Side-chain swaps in a minibinder against fructose PTS transporter subunit IIA

The surface covered by the binder runs along one helix of the target and across neighbouring loops, strand residues and part of a second helix, mixing nonpolar side chains with polar and charged ones. The target is subunit IIA of a fructose PTS transporter from Actinomycetota, possibly a single domain of it, and the binder is a helical protein of 83 residues. All structures and changes in binding described here are computed, and none is confirmed by measurement.

Target sequence: MTELVTTELVDLDLAPTDRRAAVRSLAERLRVAGRVTDLERFLADVEDREAQMSTGLPGGIGIPHCRSEAVTVPTLAIGRSAQGVDFGADDGPARLIFLIAAPEGGAADHLTVLAALARRLMRAEFTKTLLNATDPAAVAAYVGAEVAS

Starting binder: RRRYLQLLRIIFHFFDVDYEKYEKRLRRRFKRLLREFGLDDDDDDDVDDEEFDDFLEAVAYILLIENPEEFAEFIREELAAQQ

Folding the sequences together gives this model.
């Protein structure tokens, strides 16, 4: 059983402030964990989606994403940026970044999970919990539990 | 502004479901609803973009927050149709 998000996929002190660099930093965590098999292919696929539609949401949230042949299982990397990273939201840069990845073809089964995450992102208590967190393992467990229910 | 609509559009993009086709369907339905309640003006094709976007925001809220299982089933059906 492959968890959607693990401790290693959470960066509570994401350093890059450039969007491409921030996504690369999170994607490297996915690569190291075996979730992404071809980093440059994956990054190109994410950039293609971002070029079609920016992925910033109100409330300081970014959700860069893609479906890619380079992705082995549905997976999520989470970054928290004190300085913020611009994902194109009307109200400013993202302080919470959710890099969402799924394999190409037949990804419909994780739609419920993605929809659950999306609903949680609109709730202030969910985002406040993540902004105040100090333990990547606790973040991974919290997000995994919230999205599974 | 219109955070649920933005989220809906992103989800459609994520799954390669044609958002513009869906939007055109909803625009036609919105126009029919306005006629049913006597709220339309005399222009056939002139739906106020701000009013329509407010309608879409309400639809997005309902789909994402109130009826997520129906939304998930719709996406599954669209993906099956696209093969």

In each round a script makes one or two swaps in the baseline, the best design so far, and the variant is compared with it. The first baseline is the starting binder, which has no reliably modelled position on the target.

Round 1 makes H13T and F15Q in the binder's first helix, where neither old residue has an assignable partner. If both are made, binding to the target is likely to be poorer. The variant has no dependable placement either. Losing two rings may remove useful packing surface, but the effects cannot be separated, and both swaps are dropped.

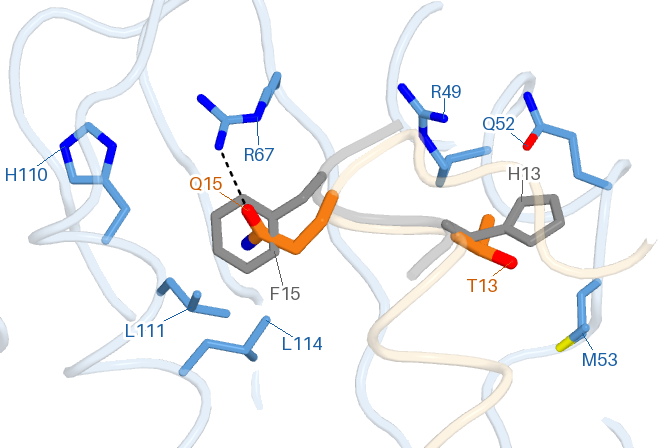
H13T and F15Q near target Arg49, Gln52, Met53, Arg67, Leu111 and Leu114, with old side chains gray, new ones orange and target residues blue. Each close-up shows one of several predicted models, with close polar atoms joined by dashes; some don't hold up in repeat predictions, and the text doesn't count them.

Round 2 pairs F14N in the first helix with A72K in the fourth, again with no known contacts for the old residues. Should the pair be adopted, the target is expected to be held more weakly. The binder's position remains uncertain. Each swap turns a nonpolar side chain polar or charged, and either could be responsible. Neither is kept.

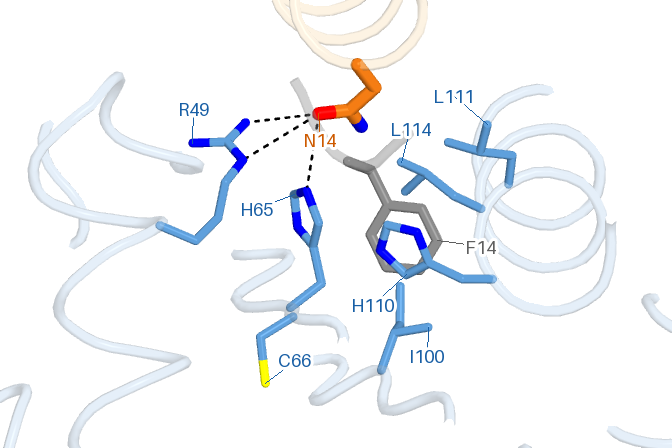
F14N with target Arg49, His65, Cys66, Ile100 and Leu114.

Round 3 changes the binder's Phe14 alone, as F14I, with its partners still undefined. Compared with the baseline, this produces looser predicted binding. No new contacts can be trusted. Isoleucine is nonpolar but smaller and branched near the backbone, which suggests that nonpolar character alone is insufficient here. Phe14 stays.

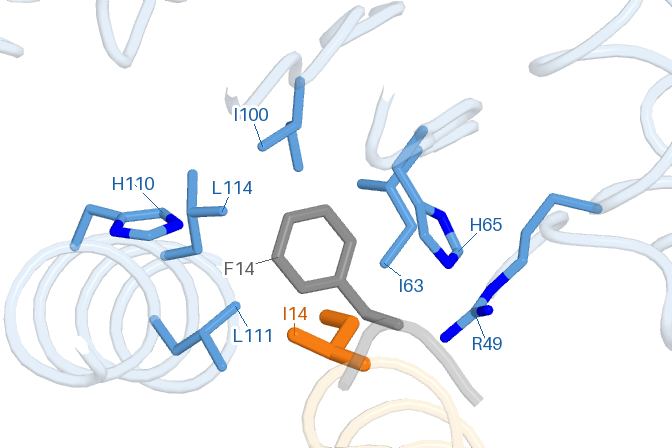
F14I with target Ile63, His65, Ile100, Leu111 and Leu114.

Round 4 makes Y4F near the start of the first helix, where the binder's Tyr4 has no established contact. The swap lowers computed affinity. Only a hydroxyl group is removed, and with the complex unresolved, no contact explains the loss. Tyr4 is retained.

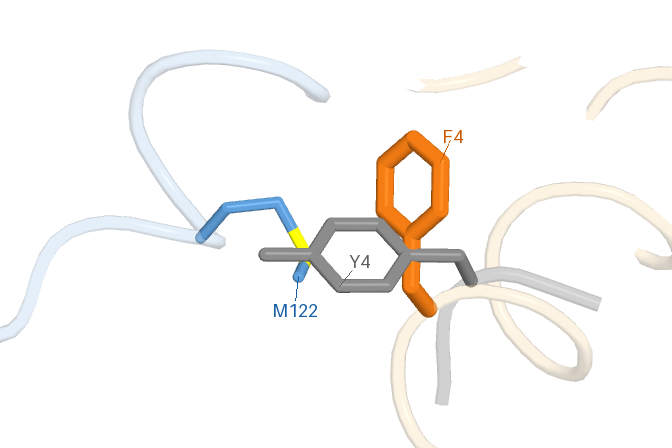
Y4F beside target Met122.

Round 5 brings two swaps to the first helix, R9K and F14L, at positions whose partners are unknown. The predicted outcome for binding is a decline, and the binder again lacks a credible placement. Lysine preserves the charge, while leucine gives up the ring. The result resembles that of F14I, although R9K may contribute. Both are discarded.

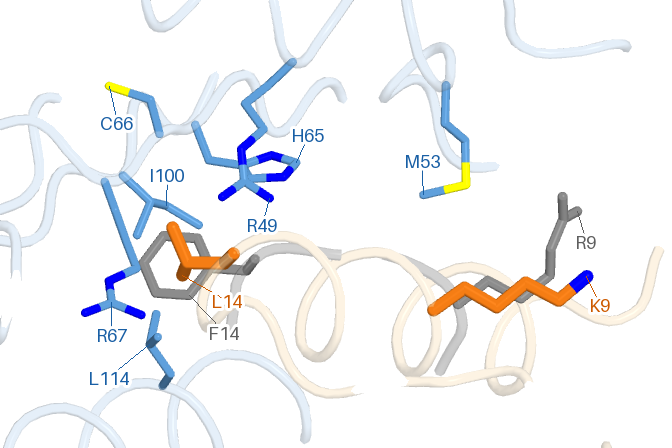
F14L and R9K with target Arg49, Met53, His65, Ile100 and Leu114.

Round 6 makes I75Y in the fourth helix, where the binder's Ile75 cannot be matched to any target residue. With this swap, binding is likely to be poorer. The model supplies no reliable contacts, but a bulky ring with a polar tip may fit badly in place of a compact aliphatic group. The baseline stands.

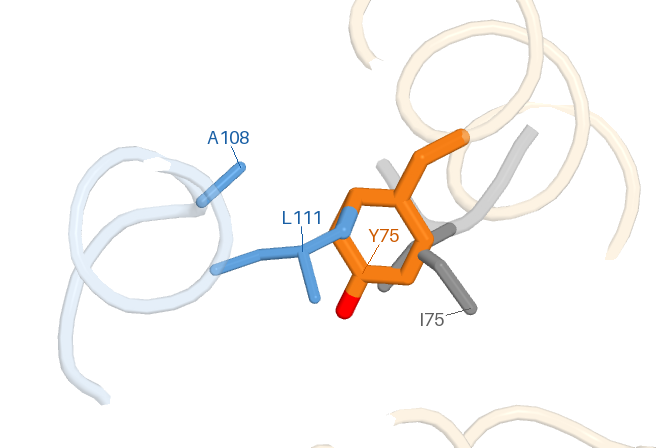
I75Y near target Ala108 and Leu111.

Round 7 combines H13L and F14S, replacing adjacent rings that have no defined partners. Should both be adopted, the target is predicted to be held more weakly. The complex stays uncertain. Serine removes most of the side chain at binder position 14, which could account for the loss, so little can be concluded about Leu13. The pair is dropped.

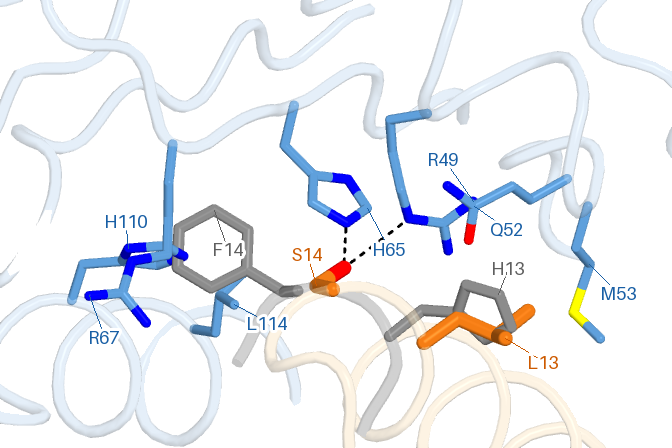
F14S and H13L with target Arg49, Gln52, Met53, His65 and Leu114.

Round 8 makes L64R in the third helix and R76K in the fourth, neither at a known point of contact. Against the baseline, the pair produces looser modelled binding, with no trustworthy docking. The new charge at binder position 64 is the larger chemical change, but its effect is not isolated. Neither swap carries forward.

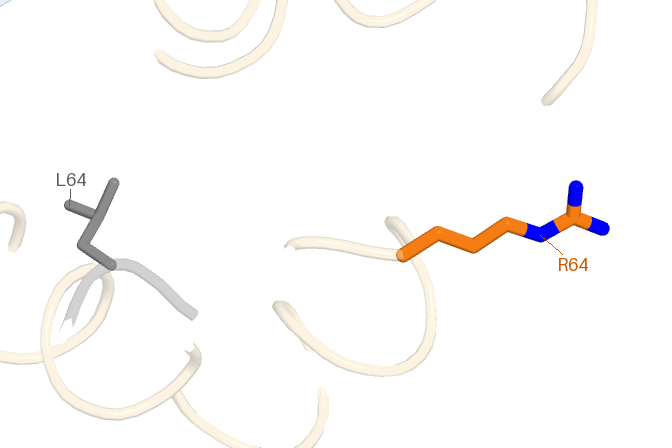
L64R, with the old binder laid onto the new pose and no target residue close enough to be drawn.

Round 9 makes D16Y in the loop after the first helix, where the binder's Asp16 has no assigned partner. This lowers predicted affinity and leaves the placement in doubt. One possible reason is that the lost negative charge suits a target surface bearing several arginines. Asp16 remains.

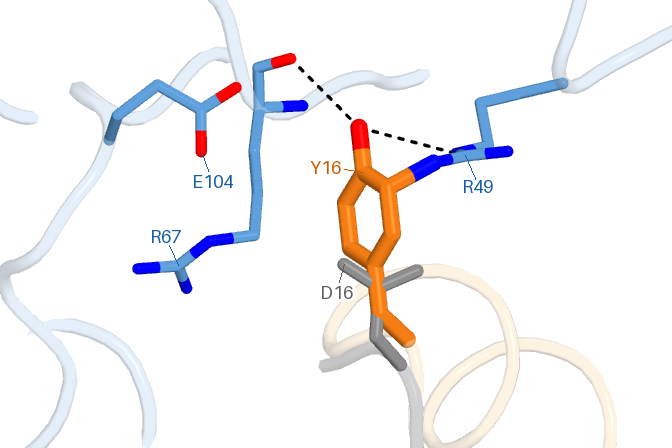
D16Y with target Arg49, Arg67 and Glu104.

Round 10 returns to the binder's Phe14, still without defined contacts, and makes F14Y. The computed outcome for binding is essentially no change. The pose remains unreliable, but tyrosine is tolerated where isoleucine is not, suggesting that the aromatic ring matters and the hydroxyl adds little. The baseline keeps Phe14.

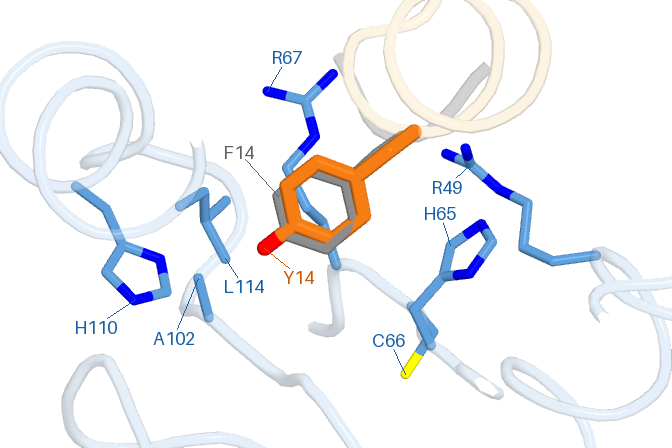
F14Y with target Arg49, His65, Cys66, Arg67, Ala102 and Leu114.

Round 11 makes I10T in the first helix, where the neighbours of the binder's Ile10 on the target are undetermined. If it is made, binding is likely to be poorer. No dependable contacts emerge. Threonine keeps the branching but is smaller and more polar, so the position may need nonpolar bulk. Ile10 is kept.

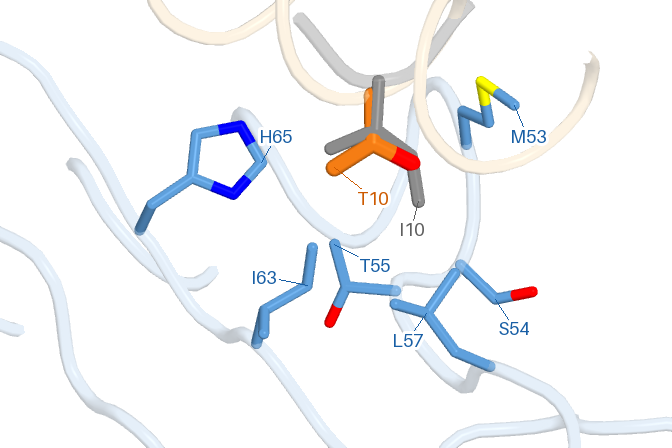
I10T with target Met53, Thr55, Leu57, Ile63 and His65.

Round 12 makes H13R alone, with the binder's His13 still lacking a known partner. Should it be adopted, the target is expected to be held more weakly. The binder again has no settled position. A long, positively charged side chain may be unsuitable near the target's own arginines, though no contact demonstrates this. The swap is rejected.

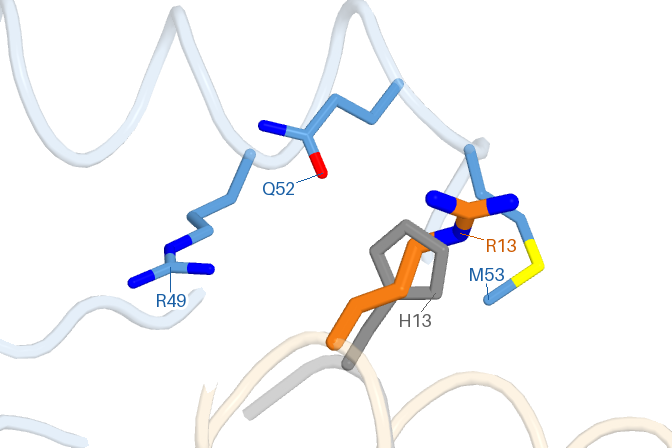
H13R with target Arg49, Gln52 and Met53.

Round 13 pairs H13N in the first helix with I75L in the fourth, neither old residue having assignable contacts. Compared with the baseline, the pair produces tighter predicted binding, and the binder now takes a defined position. Its Asn13 hydrogen bonds to target Gln52 and His65, makes a backbone hydrogen bond with Arg49 and rests against Met53. Its Leu75 packs against target Leu111. A short, neutral amide can both donate and accept hydrogen bonds, which plausibly suits this polar patch, while leucine offers a nonpolar match without the bulk of tyrosine. The gain belongs to the pair, and both swaps enter the baseline.

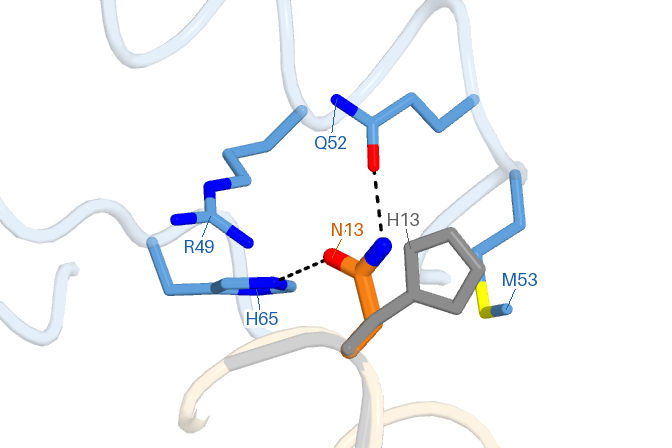
H13N with target Arg49, Gln52, Met53 and His65.

Round 14 makes L79M in the fourth helix, where the binder's Leu79 only grazes target Ala108 and Leu111. The swap leaves modelled affinity about unchanged. Met79 packs against target Leu111, but binder Phe15 loses its contact with target Ala107, and binder Arg76 loses its hydrogen bond to target Thr112. The local gain may be offset by these losses. Leu79 stays.

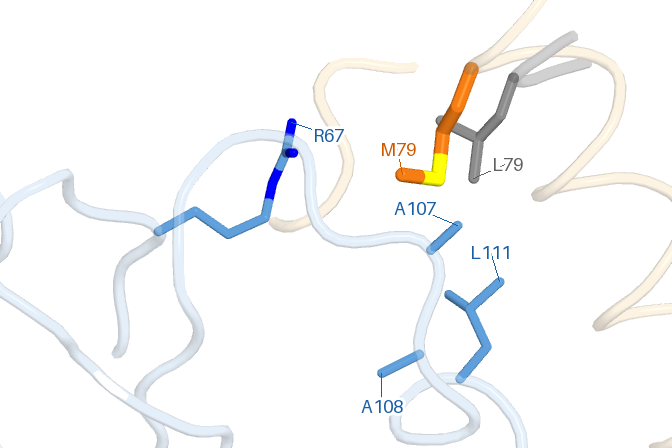
L79M with target Arg67, Ala107, Ala108 and Leu111.

Round 15 makes F15L in the first helix and I65D in the third. In the baseline, binder Phe15 lies against target Ala107, Leu111 and Leu114, and binder Ile65 against target Arg119. The predicted outcome for binding is a large improvement. Leu15 keeps the packing with both target leucines and adds a backbone hydrogen bond with Arg67. Asp65 forms a salt bridge with target Arg123 and a backbone hydrogen bond with Arg119. Elsewhere, binder Pro68 settles onto target Ala115 and Ala116, and binder Arg1 onto target Pro58, while the bond from binder Arg76 to target Thr112 is lost. An acid probably complements these arginines better than isoleucine does, and the smaller leucine may let the binder seat more closely. Neither swap is tested alone, and both carry forward.

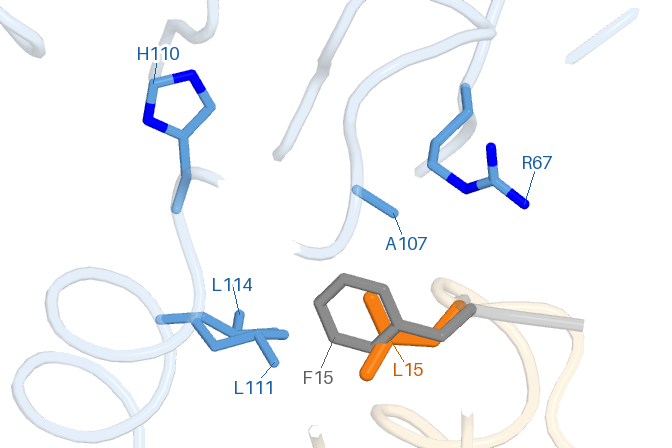
F15L with target Arg67, Ala107, His110, Leu111 and Leu114.

Round 16 makes L64I in the third helix, where the binder's Leu64 makes only marginal contact with target Ala118 and Arg119. If it is made, binding is likely to be better. Ile64 packs against target Ala118, although binder Arg1 no longer rests on target Pro58. The two side chains are isomers, so the gain probably reflects shape, with branching nearer the backbone fitting the small alanine more snugly. The swap is kept.

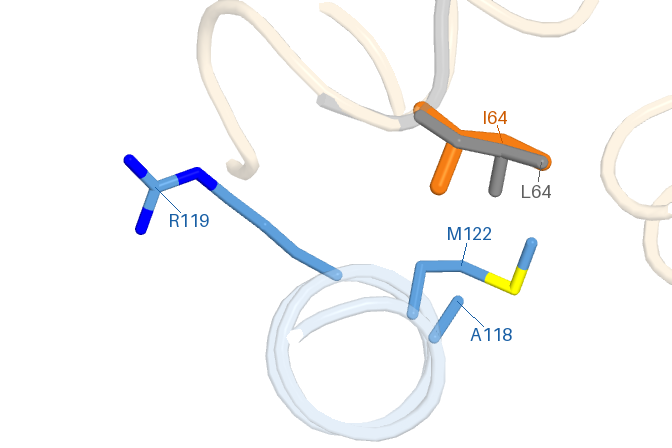
L64I with target Ala118, Arg119 and Met122.

The best design overall carries H13N, F15L, L64I, I65D and I75L. Its interface is modelled with confidence, and its predicted binding is far better than that of the starting binder.

Final binder: RRRYLQLLRIIFNFLDVDYEKYEKRLRRRFKRLLREFGLDDDDDDDVDDEEFDDFLEAVAYILIDENPEEFAEFLREELAAQQ

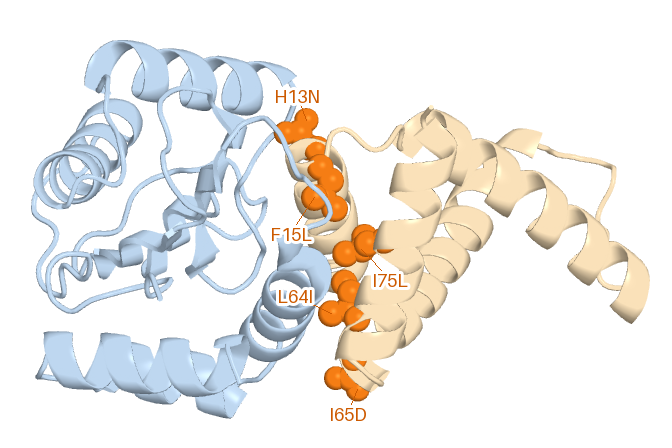
The whole final complex, with the target pale blue, the binder pale orange and side chains that differ from the start as orange spheres.

The predictions favor nonpolar cover along the target helix from Leu111 to Met122. Binder Leu15, Ala72, Leu75 and Leu79 gather around target Leu111, while binder Pro68 and Phe71 cover Ala115, and binder Leu7 and Ile64 meet Ala118. Binder Tyr4 lies on target Met122, and binder Ile10 on target Thr55 and Ile63. Position 14 of the binder appears to need an aromatic ring, with Phe14 packing against target His65, Cys66, Arg67, Ile100, Ala102 and Leu114.

Around this core, the models favor a small neutral amide at binder position 13, facing target Gln52 and His65, and acids opposite the target's arginines. Binder Asp16 pairs with Arg49 and Arg67, and binder Asp65 with Arg123. Binder Arg3 and Gln6 also hydrogen bond to the backbone of the target loop from Ser54 to Pro58, though neither is varied. The support for Asn13, Leu15, Asp65 and Leu75 comes only from paired swaps.

The predictions argue against removing the ring at binder position 14, replacing Ile10 with a smaller polar residue, placing arginine at 13, putting tyrosine at 16 or 75, and removing the hydroxyl of Tyr4. These cautions come from variants with uncertain poses, so their structural explanations remain inferences from the final model.